Antibody Fv designs against a cupin domain-containing protein

The target is a cupin domain-containing protein from a candidate division WOR-3 bacterium.

Target sequence: MKIKKIEEVKPEIPQMPGTKNVTIQWLFTKNDGAPHYAMRLFTIKPGGEIPVHSHTDMEHEILIIEGEAMMKDGISEVLVKRGDALLILPNEKHGFTNNSNIPFRFICVIPLLK

Starting Fv, numbered sequentially along each chain: VH: DVQLQESGPSLVKPSQTLSLTCSVTGDAIRHRDWSWIRKFPGNRLEYMGYVNTKGSSGYNPSLKSRISITRDTSKNQYYLDLNSVTTEDTATYYCANRRLDYWGQGTLVTVSA VL: DIVLTQSPATLSVTPGNSVSLSCRASQSIEAFLHWYQQKSHESPRLLIKYTFNLASGIPSRFRGRGRGTRFRLSINSVETEDFGMYFCQQSQTSNLTFGGGTKLEIK

In silico complex, binder last:
């Protein structure tokens, strides 16, 4: 069993292009011995953004743990907030804009392909 | 879950304005984008347009000169106004979210002299 | 505007047989195609999102496939509740468009 405190995991800038004021913390991944899934924590500062994008071969399982943001799919927006769980399936366009004055934070679980 | 209910007249005379209301429950309308769709006799569906989370609207180009979609966040309602109707505007009108996964039951509007 | 052409216009089938419905787009819409069912006197019901993804509560006998300009909806072992209209709809652009529909009716 492995236990980590979120504040002890170093934030990184996501490799995905076009993010604004976004950090990622890899809570558990293959490097920790996780065989099937990675658990990641995203933080979007006020005014920050993850641009609209999609994936053909993976889903995201998301739990929002702090704040609120507009989830956008390229044609529409919907407000999502703390306590909401999201399932984003392959080929679904998605992005987030934090128009609030507090951090927006969510846990994102993805499969480790191969 | 989100629920939508259309209301308004079932009969409108040619050249008048068709006005419909969509009442939304289960979420505040300012949190999402909302749409109007209609189905003509003969089963053709037409996307009419939307109002977004900022209160701005976008319309099907074929309707742009005579359509207005607005909202009232205090009443949790949004609206369709279609000006200068003809018998070709006879259709069942649906409200829906913009992703089209929540639909109202639909209301038939007949345009007849 | 993106035109969606559905074929056939009408498809007659005996319950228990399988069918396949076609939707063709006038230009590439990648995988941004969705399928709806509409029975008489009901509102449209979402069946499939993004070509492949069954909507909540939709039975596994429904299956979507395709990409680009050519898409199909398959129904394995048609049941009596499956008769009605089927529409494809694209979301590649903000002006959403629908196909002309396929009526699935009993043989």
């Amino acid at each position: 069993m492995k236990i980590k405190k979120i504040e002890e995991v170093k934030p990184e800038i996501p490799q995905m292009p076009g993010t604004k004021n976004v950090t990622i913390q890899w809570l558990f991944t293959k490097n920790d011995g996780a065989p099937h899934y990675a658990m990641r924590l995203f933080t979007i500062k006020p005014g920050g953004e993850i641009p609209v994008h999609s994936h053909t071969d993976m889903e995201h399982e998301i739990l929002i743990i702090e704040g609120e943001a507009m989830m956008k799919d390229g044609i529409s927006e919907v407000l999502v907030k703390r306590g909401d769980a999201l399932l984003i399936l392959p080929n679904e366009k998605h992005g987030f804009t934090n128009n609030s004055n507090i951090p927006f934070r969510f846990i994102c679980v993805i499969p480790l392909l191969k | 879950d989100v629920q939508l209910q259309e209301s308004g007249p079932s009969l409108v005379k040619p050249s008048q304005t068709l006005s419909l209301t969509c009442s939304v429950t289960g979420d505040a309308i300012r949190h999402r984008d909302w749409s109007w769709i209609r189905k003509f006799p003969g089963n053709r569906l037409e996307y009419m347009g939307y109002v977004n989370t900022k209160g701005s609207s976008g319309y099907n180009p074929s309707l742009k000169s005579r359509i207005s979609i607005t909202r009232d966040t205090s009443k949790n309602q949004y609206y369709l106004d279609l000006n200068s109707v003809t018998t070709e505007d006879t259709a069942t009108y649906y409200c829906a979210n913009r992703r089209l996964d929540y639909w109202g039951q639909g209301t038939l509007v007949t345009v007849s002299a | 505007d993106i035109v969606l052409t559905q074929s056939p216009a009408t498809l007659s089938v005996t319950p228990g047989n399988s069918v396949s419905l076609s939707c063709r787009a006038s230009q590439s819409i990648e995988a941004f195609l969705h399928w709806y069912q509409q029975k008489s006197h009901e509102s449209p019901r979402l069946l499939i999102k993004y070509t492949f993804n069954l909507a909540s509560g939709i039975p596994s006998r429904f299956r979507g496939r395709g990409r680009g300009t050519r898409f199909r909806l398959s129904i394995n072992s048609v049941e009596t509740e499956d008769f009605g209209m089927y529409f494809c709809q694209q979301s590649q652009t903000s002006n959403l468009t629908f196909g002309g529909g396929t009526k699935l009716e009993i043989k």

All structures and binding effects described here are inferred by computation, not observed in experiments.

Design 1. The changes are heavy-chain H31→F + light-chain N53→Y. H31 rests against target L79 and shares a backbone hydrogen bond with it, while N53 touches target L89 and hydrogen-bonds to the backbone of target P90. When the pair is modeled, the complex is strongly destabilized relative to the starting baseline. No reliable binding arrangement emerges. The larger rings may fit poorly at these polar contacts, but either change could be responsible.

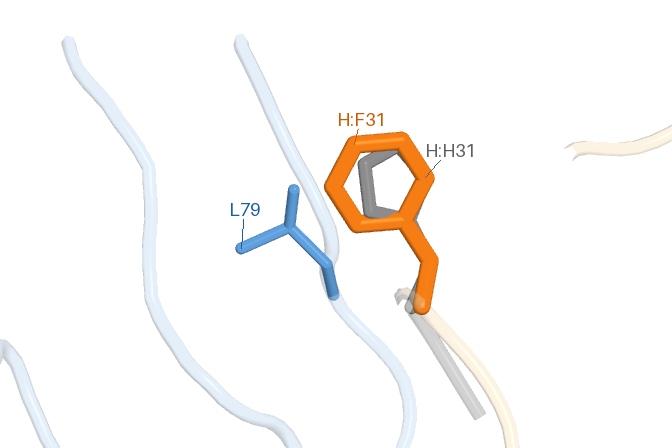
Heavy-chain H31→F beside target L79, with the old side chain gray, the new one orange and target residues blue. In every panel, a dashed line is a polar contact in that particular model; the text counts only contacts that most of the models share.

Design 2. Next comes light-chain A31→S + F32→W, where A31 contacts target N91 and F32 lies against target K93. The predicted call is no real effect on binding, so the baseline stays. S31 keeps its contact and W32 additionally reaches target D73, but light-chain Y50 loses its packing against target N91. The gain and loss may cancel.

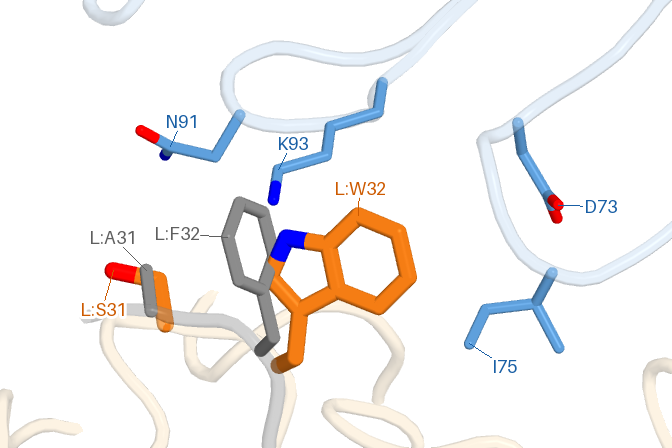
Light-chain A31→S + F32→W with target D73, I75, N91 and K93.

Design 3. This design combines heavy-chain R32→V + light-chain F32→L, replacing residues that lean on target V78 and K93, respectively. Relative to the baseline, the pair seems to leave predicted complex formation about the same, and it is not kept. V32 only grazes target E77 and V78. L32 still touches target K93, which gains a salt bridge to light-chain E30. Neither original side chain appears essential.

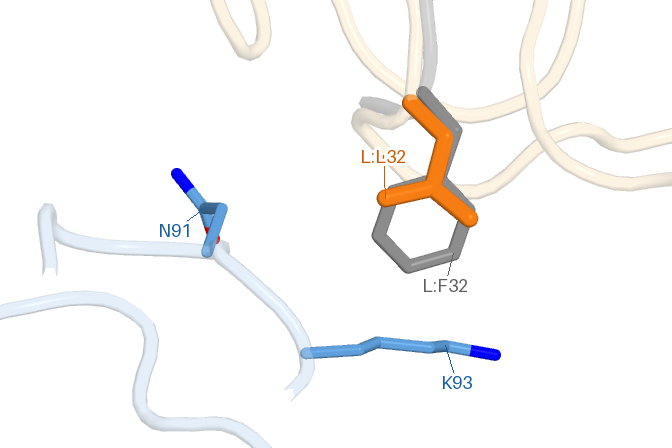
Light-chain F32→L near target N91 and K93.

Design 4. In heavy-chain D33→N + light-chain Y50→L, the aspartate being replaced touches target S76, and the tyrosine lies across target N91 and E92. This sequence is predicted to bind far more loosely than the baseline. The model cannot place it confidently on the target. Losing a charge, a broad aromatic surface or both could explain this.

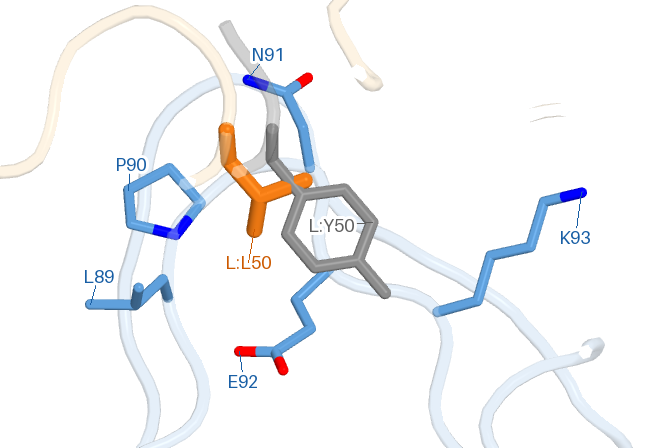
Light-chain Y50→L alongside target L89 through K93.

Design 5. The changes are heavy-chain R98→W + light-chain S94→R. R98 packs against target I75 and S76 and hydrogen-bonds to the I75 backbone, while S94 just brushes I75. In the modeled result, the complex is severely destabilized, and the baseline stands. With no dependable structure to inspect, crowding is only a guess: both changes add bulk around the same target loop.

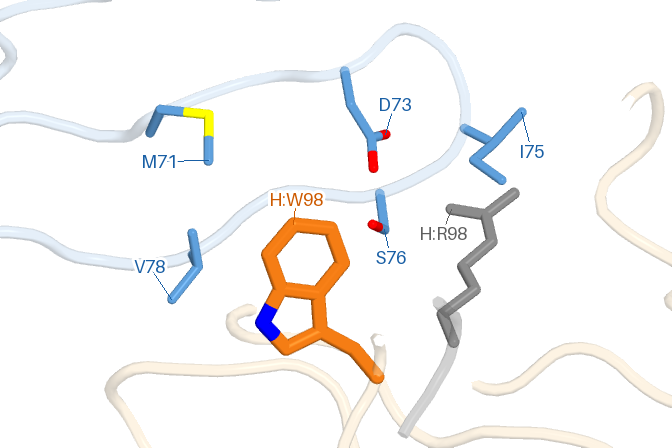
Heavy-chain R98→W among target M71, D73, I75, S76 and V78.

Design 6. Here the pair is light-chain Y50→F + L96→Y. Y50 contacts target N91 and E92, and L96 makes marginal contact with target I75. The prediction is reduced binding, so both are discarded. F50 holds on to target E92 but loses N91, while Y96 now presses against target I75. The tyrosine hydroxyl at light-chain 50 may help seat the ring on this polar loop, although the added bulk at light-chain 96 could also be costly.

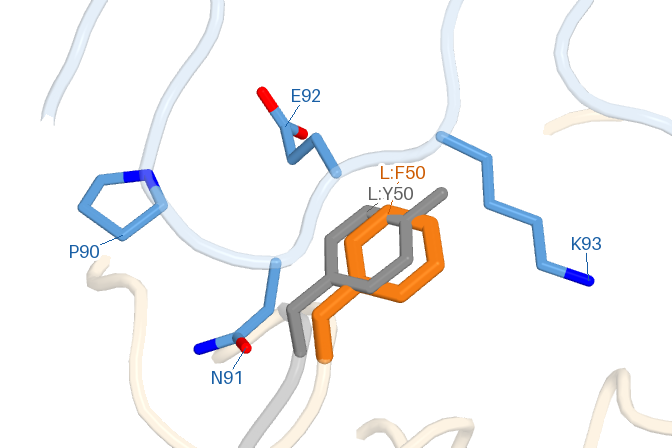
Light-chain Y50→F beside target P90, N91, E92 and K93.

Design 7. Heavy-chain R98→S + light-chain Y50→T alters the residues that meet target I75 and S76 and target N91 and E92, respectively. Against the baseline, the pair is predicted to disfavor complex formation strongly and is dropped. No trustworthy arrangement is found. Both replacements are probably too short to cover the original surfaces. Leucine, phenylalanine and threonine at light-chain 50 have now each accompanied a decline, though always with a second change.

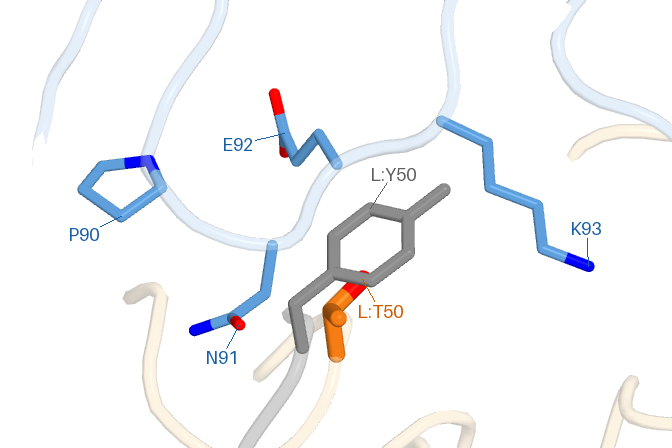
Light-chain Y50→T next to target P90 through K93.

Design 8. Both changes in heavy-chain H31→Y + D33→E fall in the first heavy-chain CDR, where H31 pairs with target L79 and D33 touches target S76. The sequence is expected to bind much more loosely, leaving the baseline in place. Its position on the target is unresolved. As in design 1, larger side chains may disturb the backbone pairing with the target strand, which requires close alignment.

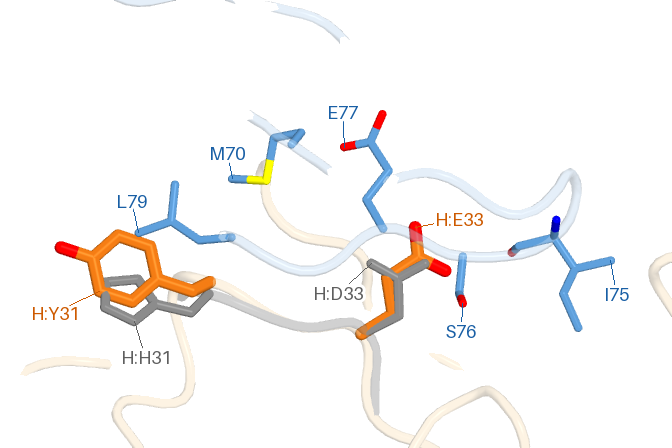
Heavy-chain H31→Y + D33→E, laid onto the earlier design's pose, with target M70, I75, S76, E77 and L79.

Design 9. The changes are light-chain F32→S + F52→I. F32 sits against target K93, and F52 lightly touches target N91. When these are modeled, the complex is greatly stabilized, and this becomes the baseline. S32 scarcely reaches target K93, and I52 only skims target P90 and N91. The gains come from their neighbors: light-chain E30 forms a salt bridge and light-chain Q92 a hydrogen bond with target K93, while light-chain Y50 adds a backbone hydrogen bond with target N91. Removing the rings may let these polar partners approach. The salt bridge alone is probably insufficient, since design 3 also has it, and neither change can be credited separately.

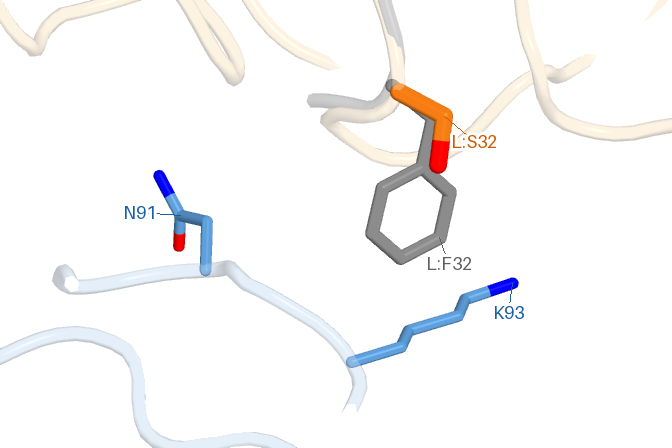
Light-chain F32→S near target N91 and K93.

Design 10. Light-chain S91→F + L96→P replaces two residues that each graze target I75. The predicted call is weaker binding, so design 9 remains the baseline. F91 packs against target I75, P96 has no consistent contact, and heavy-chain R99 adds packing on target D73. However, R99 loses its salt bridge to target E92, and both hydrogen bonds gained in design 9 disappear. The ring or the proline may shift the fit enough to sacrifice these polar contacts.

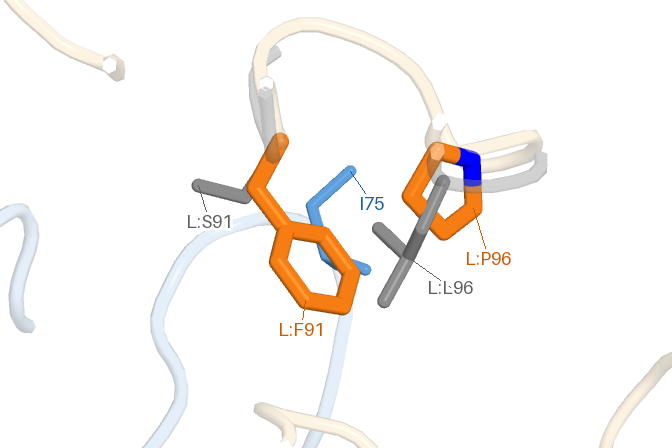
Light-chain S91→F + L96→P around target I75.

Design 11. In heavy-chain K54→R + light-chain S94→I, the lysine starts with a salt bridge to target E77 and the serine with a glancing contact on target I75. Predicted complex formation seems unaffected relative to the baseline, and neither change is kept. R54 preserves the bridge, while I94 remains at the edge of target I75. Either positive side chain appears able to serve the glutamate.

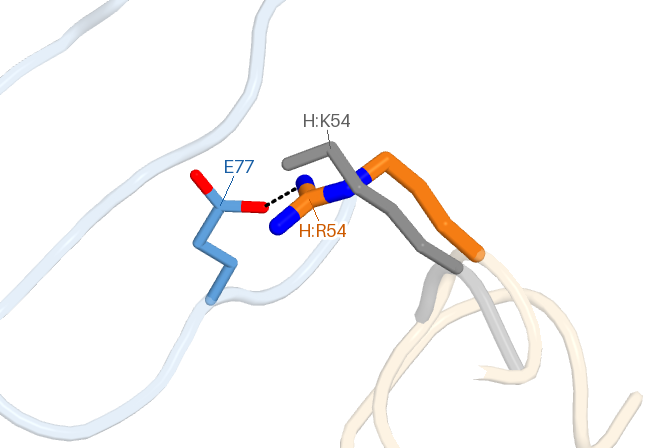
Heavy-chain K54→R facing target E77.

Design 12. The changes are heavy-chain A28→P + R98→Q. A28 has no consistent target contact, and in the current baseline R98 packs only against target S76. This sequence is predicted to bind more tightly and becomes the baseline. Q98 contacts both target I75 and S76, and light-chain S91 and S94 now settle against I75 too. Glutamine may suit this space better than long arginine, bulky tryptophan or short serine. P28 still makes no steady contact but could contribute by stiffening its loop.

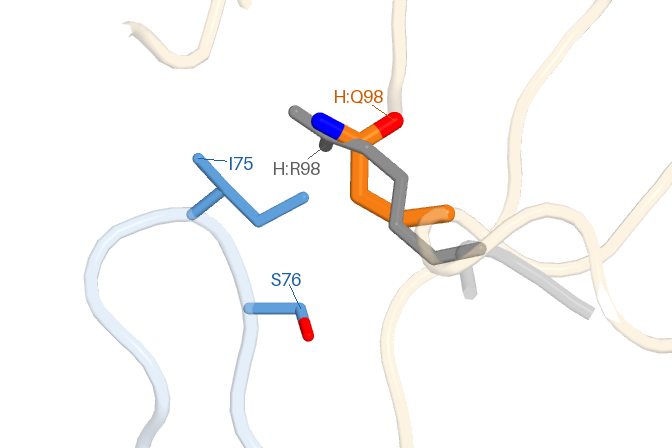
Heavy-chain R98→Q beside target I75 and S76.

Design 13. Next is heavy-chain D33→E + K54→Y. D33 touches target S76 and, in this baseline, hydrogen-bonds to the backbone of target E77, whose side chain pairs with K54. Modeling shows a strongly destabilized complex, so design 12 stays. E33 keeps its contacts and adds packing on target E77, but Y54 only brushes target M70 and E77, and heavy-chain Q98 loses target I75. The missing salt bridge is a likely cost, though E33 also appears in the poorly faring design 8.

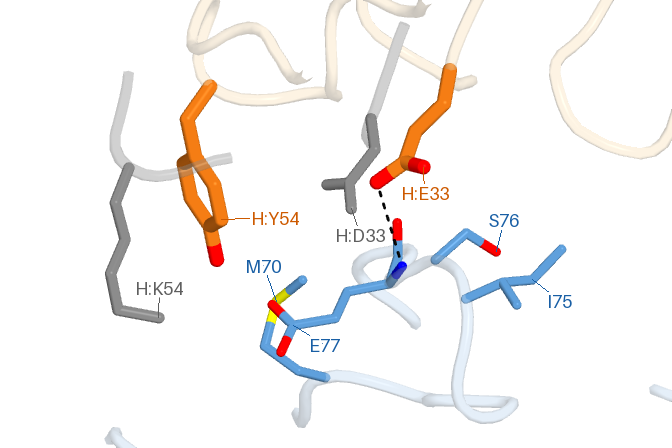
Heavy-chain D33→E + K54→Y with target M70, I75, S76 and E77.

Design 14. Light-chain Q92→Y + S94→V replaces a residue hydrogen-bonded to target K93 and one resting on target I75. The prediction is essentially unchanged binding, and the baseline holds. Y92 hardly touches target K93, while V94 maintains its contact. Light-chain S91 loses its packing on target I75, but light-chain T51 gains a hydrogen bond to target N91, which may offset the losses.

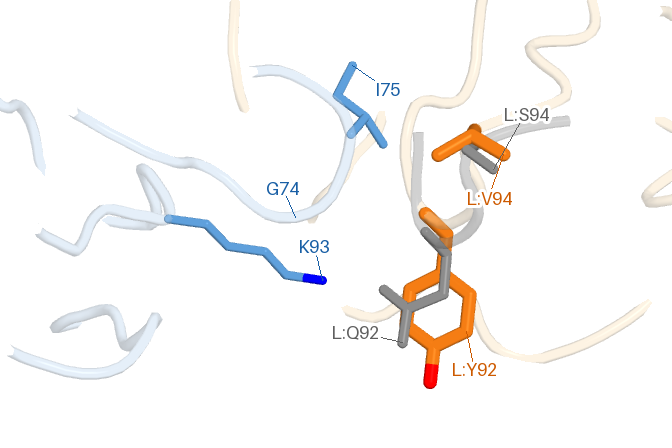
Light-chain Q92→Y + S94→V near target G74, I75 and K93.

Design 15. The changes are heavy-chain K54→I + light-chain S94→G, at the salt bridge to target E77 and a contact with target I75. Relative to the baseline, they are predicted to disfavor complex formation and are not kept. I54 makes no lasting contact, G94 barely reaches target I75, and heavy-chain T53 loses its hydrogen bond to target E77. Both uncharged replacements at heavy-chain 54 accompany declines, whereas arginine does not, suggesting that the charge matters.

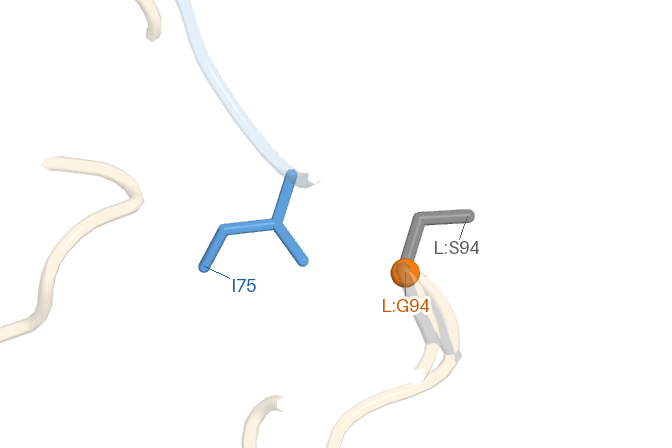
Light-chain S94→G beside target I75.

The best overall is design 12, which carries heavy-chain A28→P + R98→Q and light-chain F32→S + F52→I. It is predicted to bind far better than the start, with a confidently modeled interface.

Final sequence: VH: DVQLQESGPSLVKPSQTLSLTCSVTGDPIRHRDWSWIRKFPGNRLEYMGYVNTKGSSGYNPSLKSRISITRDTSKNQYYLDLNSVTTEDTATYYCANQRLDYWGQGTLVTVSA VL: DIVLTQSPATLSVTPGNSVSLSCRASQSIEASLHWYQQKSHESPRLLIKYTINLASGIPSRFRGRGRGTRFRLSINSVETEDFGMYFCQQSQTSNLTFGGGTKLEIK

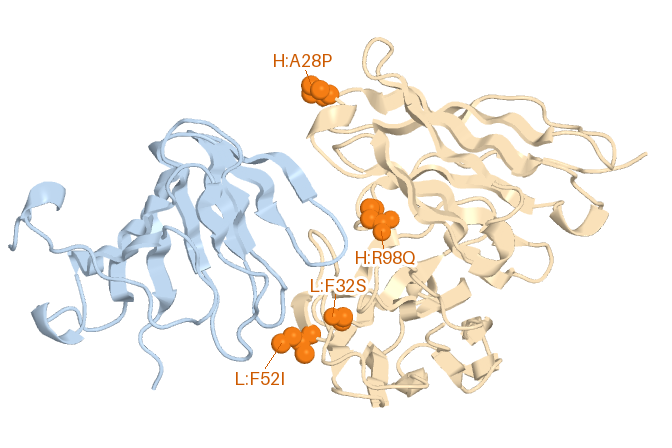
The whole final complex, with the target pale blue, the binder pale orange and side chains that differ from the start as orange spheres.

Because every design pairs two changes, the preferences of individual positions remain inferences. Along the target strand from E77 to L79, the predictions favor keeping heavy-chain H31 paired with L79, and heavy-chain D33 and T53 hydrogen-bonded to E77. That glutamate also appears to want lysine or arginine at heavy-chain 54. In the adjoining loop, heavy-chain R99 supplies a positive partner for target D73, while target I75 is best surrounded by modest side chains: glutamine at heavy-chain 98 and serines at light-chain 91 and 94, with valine or isoleucine tolerated at 94.

Across target L89 to K93, the predictions favor light-chain Y50 and N53 for packing and hydrogen bonding, light-chain E30 as the negative partner of target K93, and serine at light-chain 32 together with isoleucine at 52. They argue against larger rings at heavy-chain 31, replacing heavy-chain D33 or light-chain Y50, removing the charge at heavy-chain 54, and crowding target I75 with large side chains.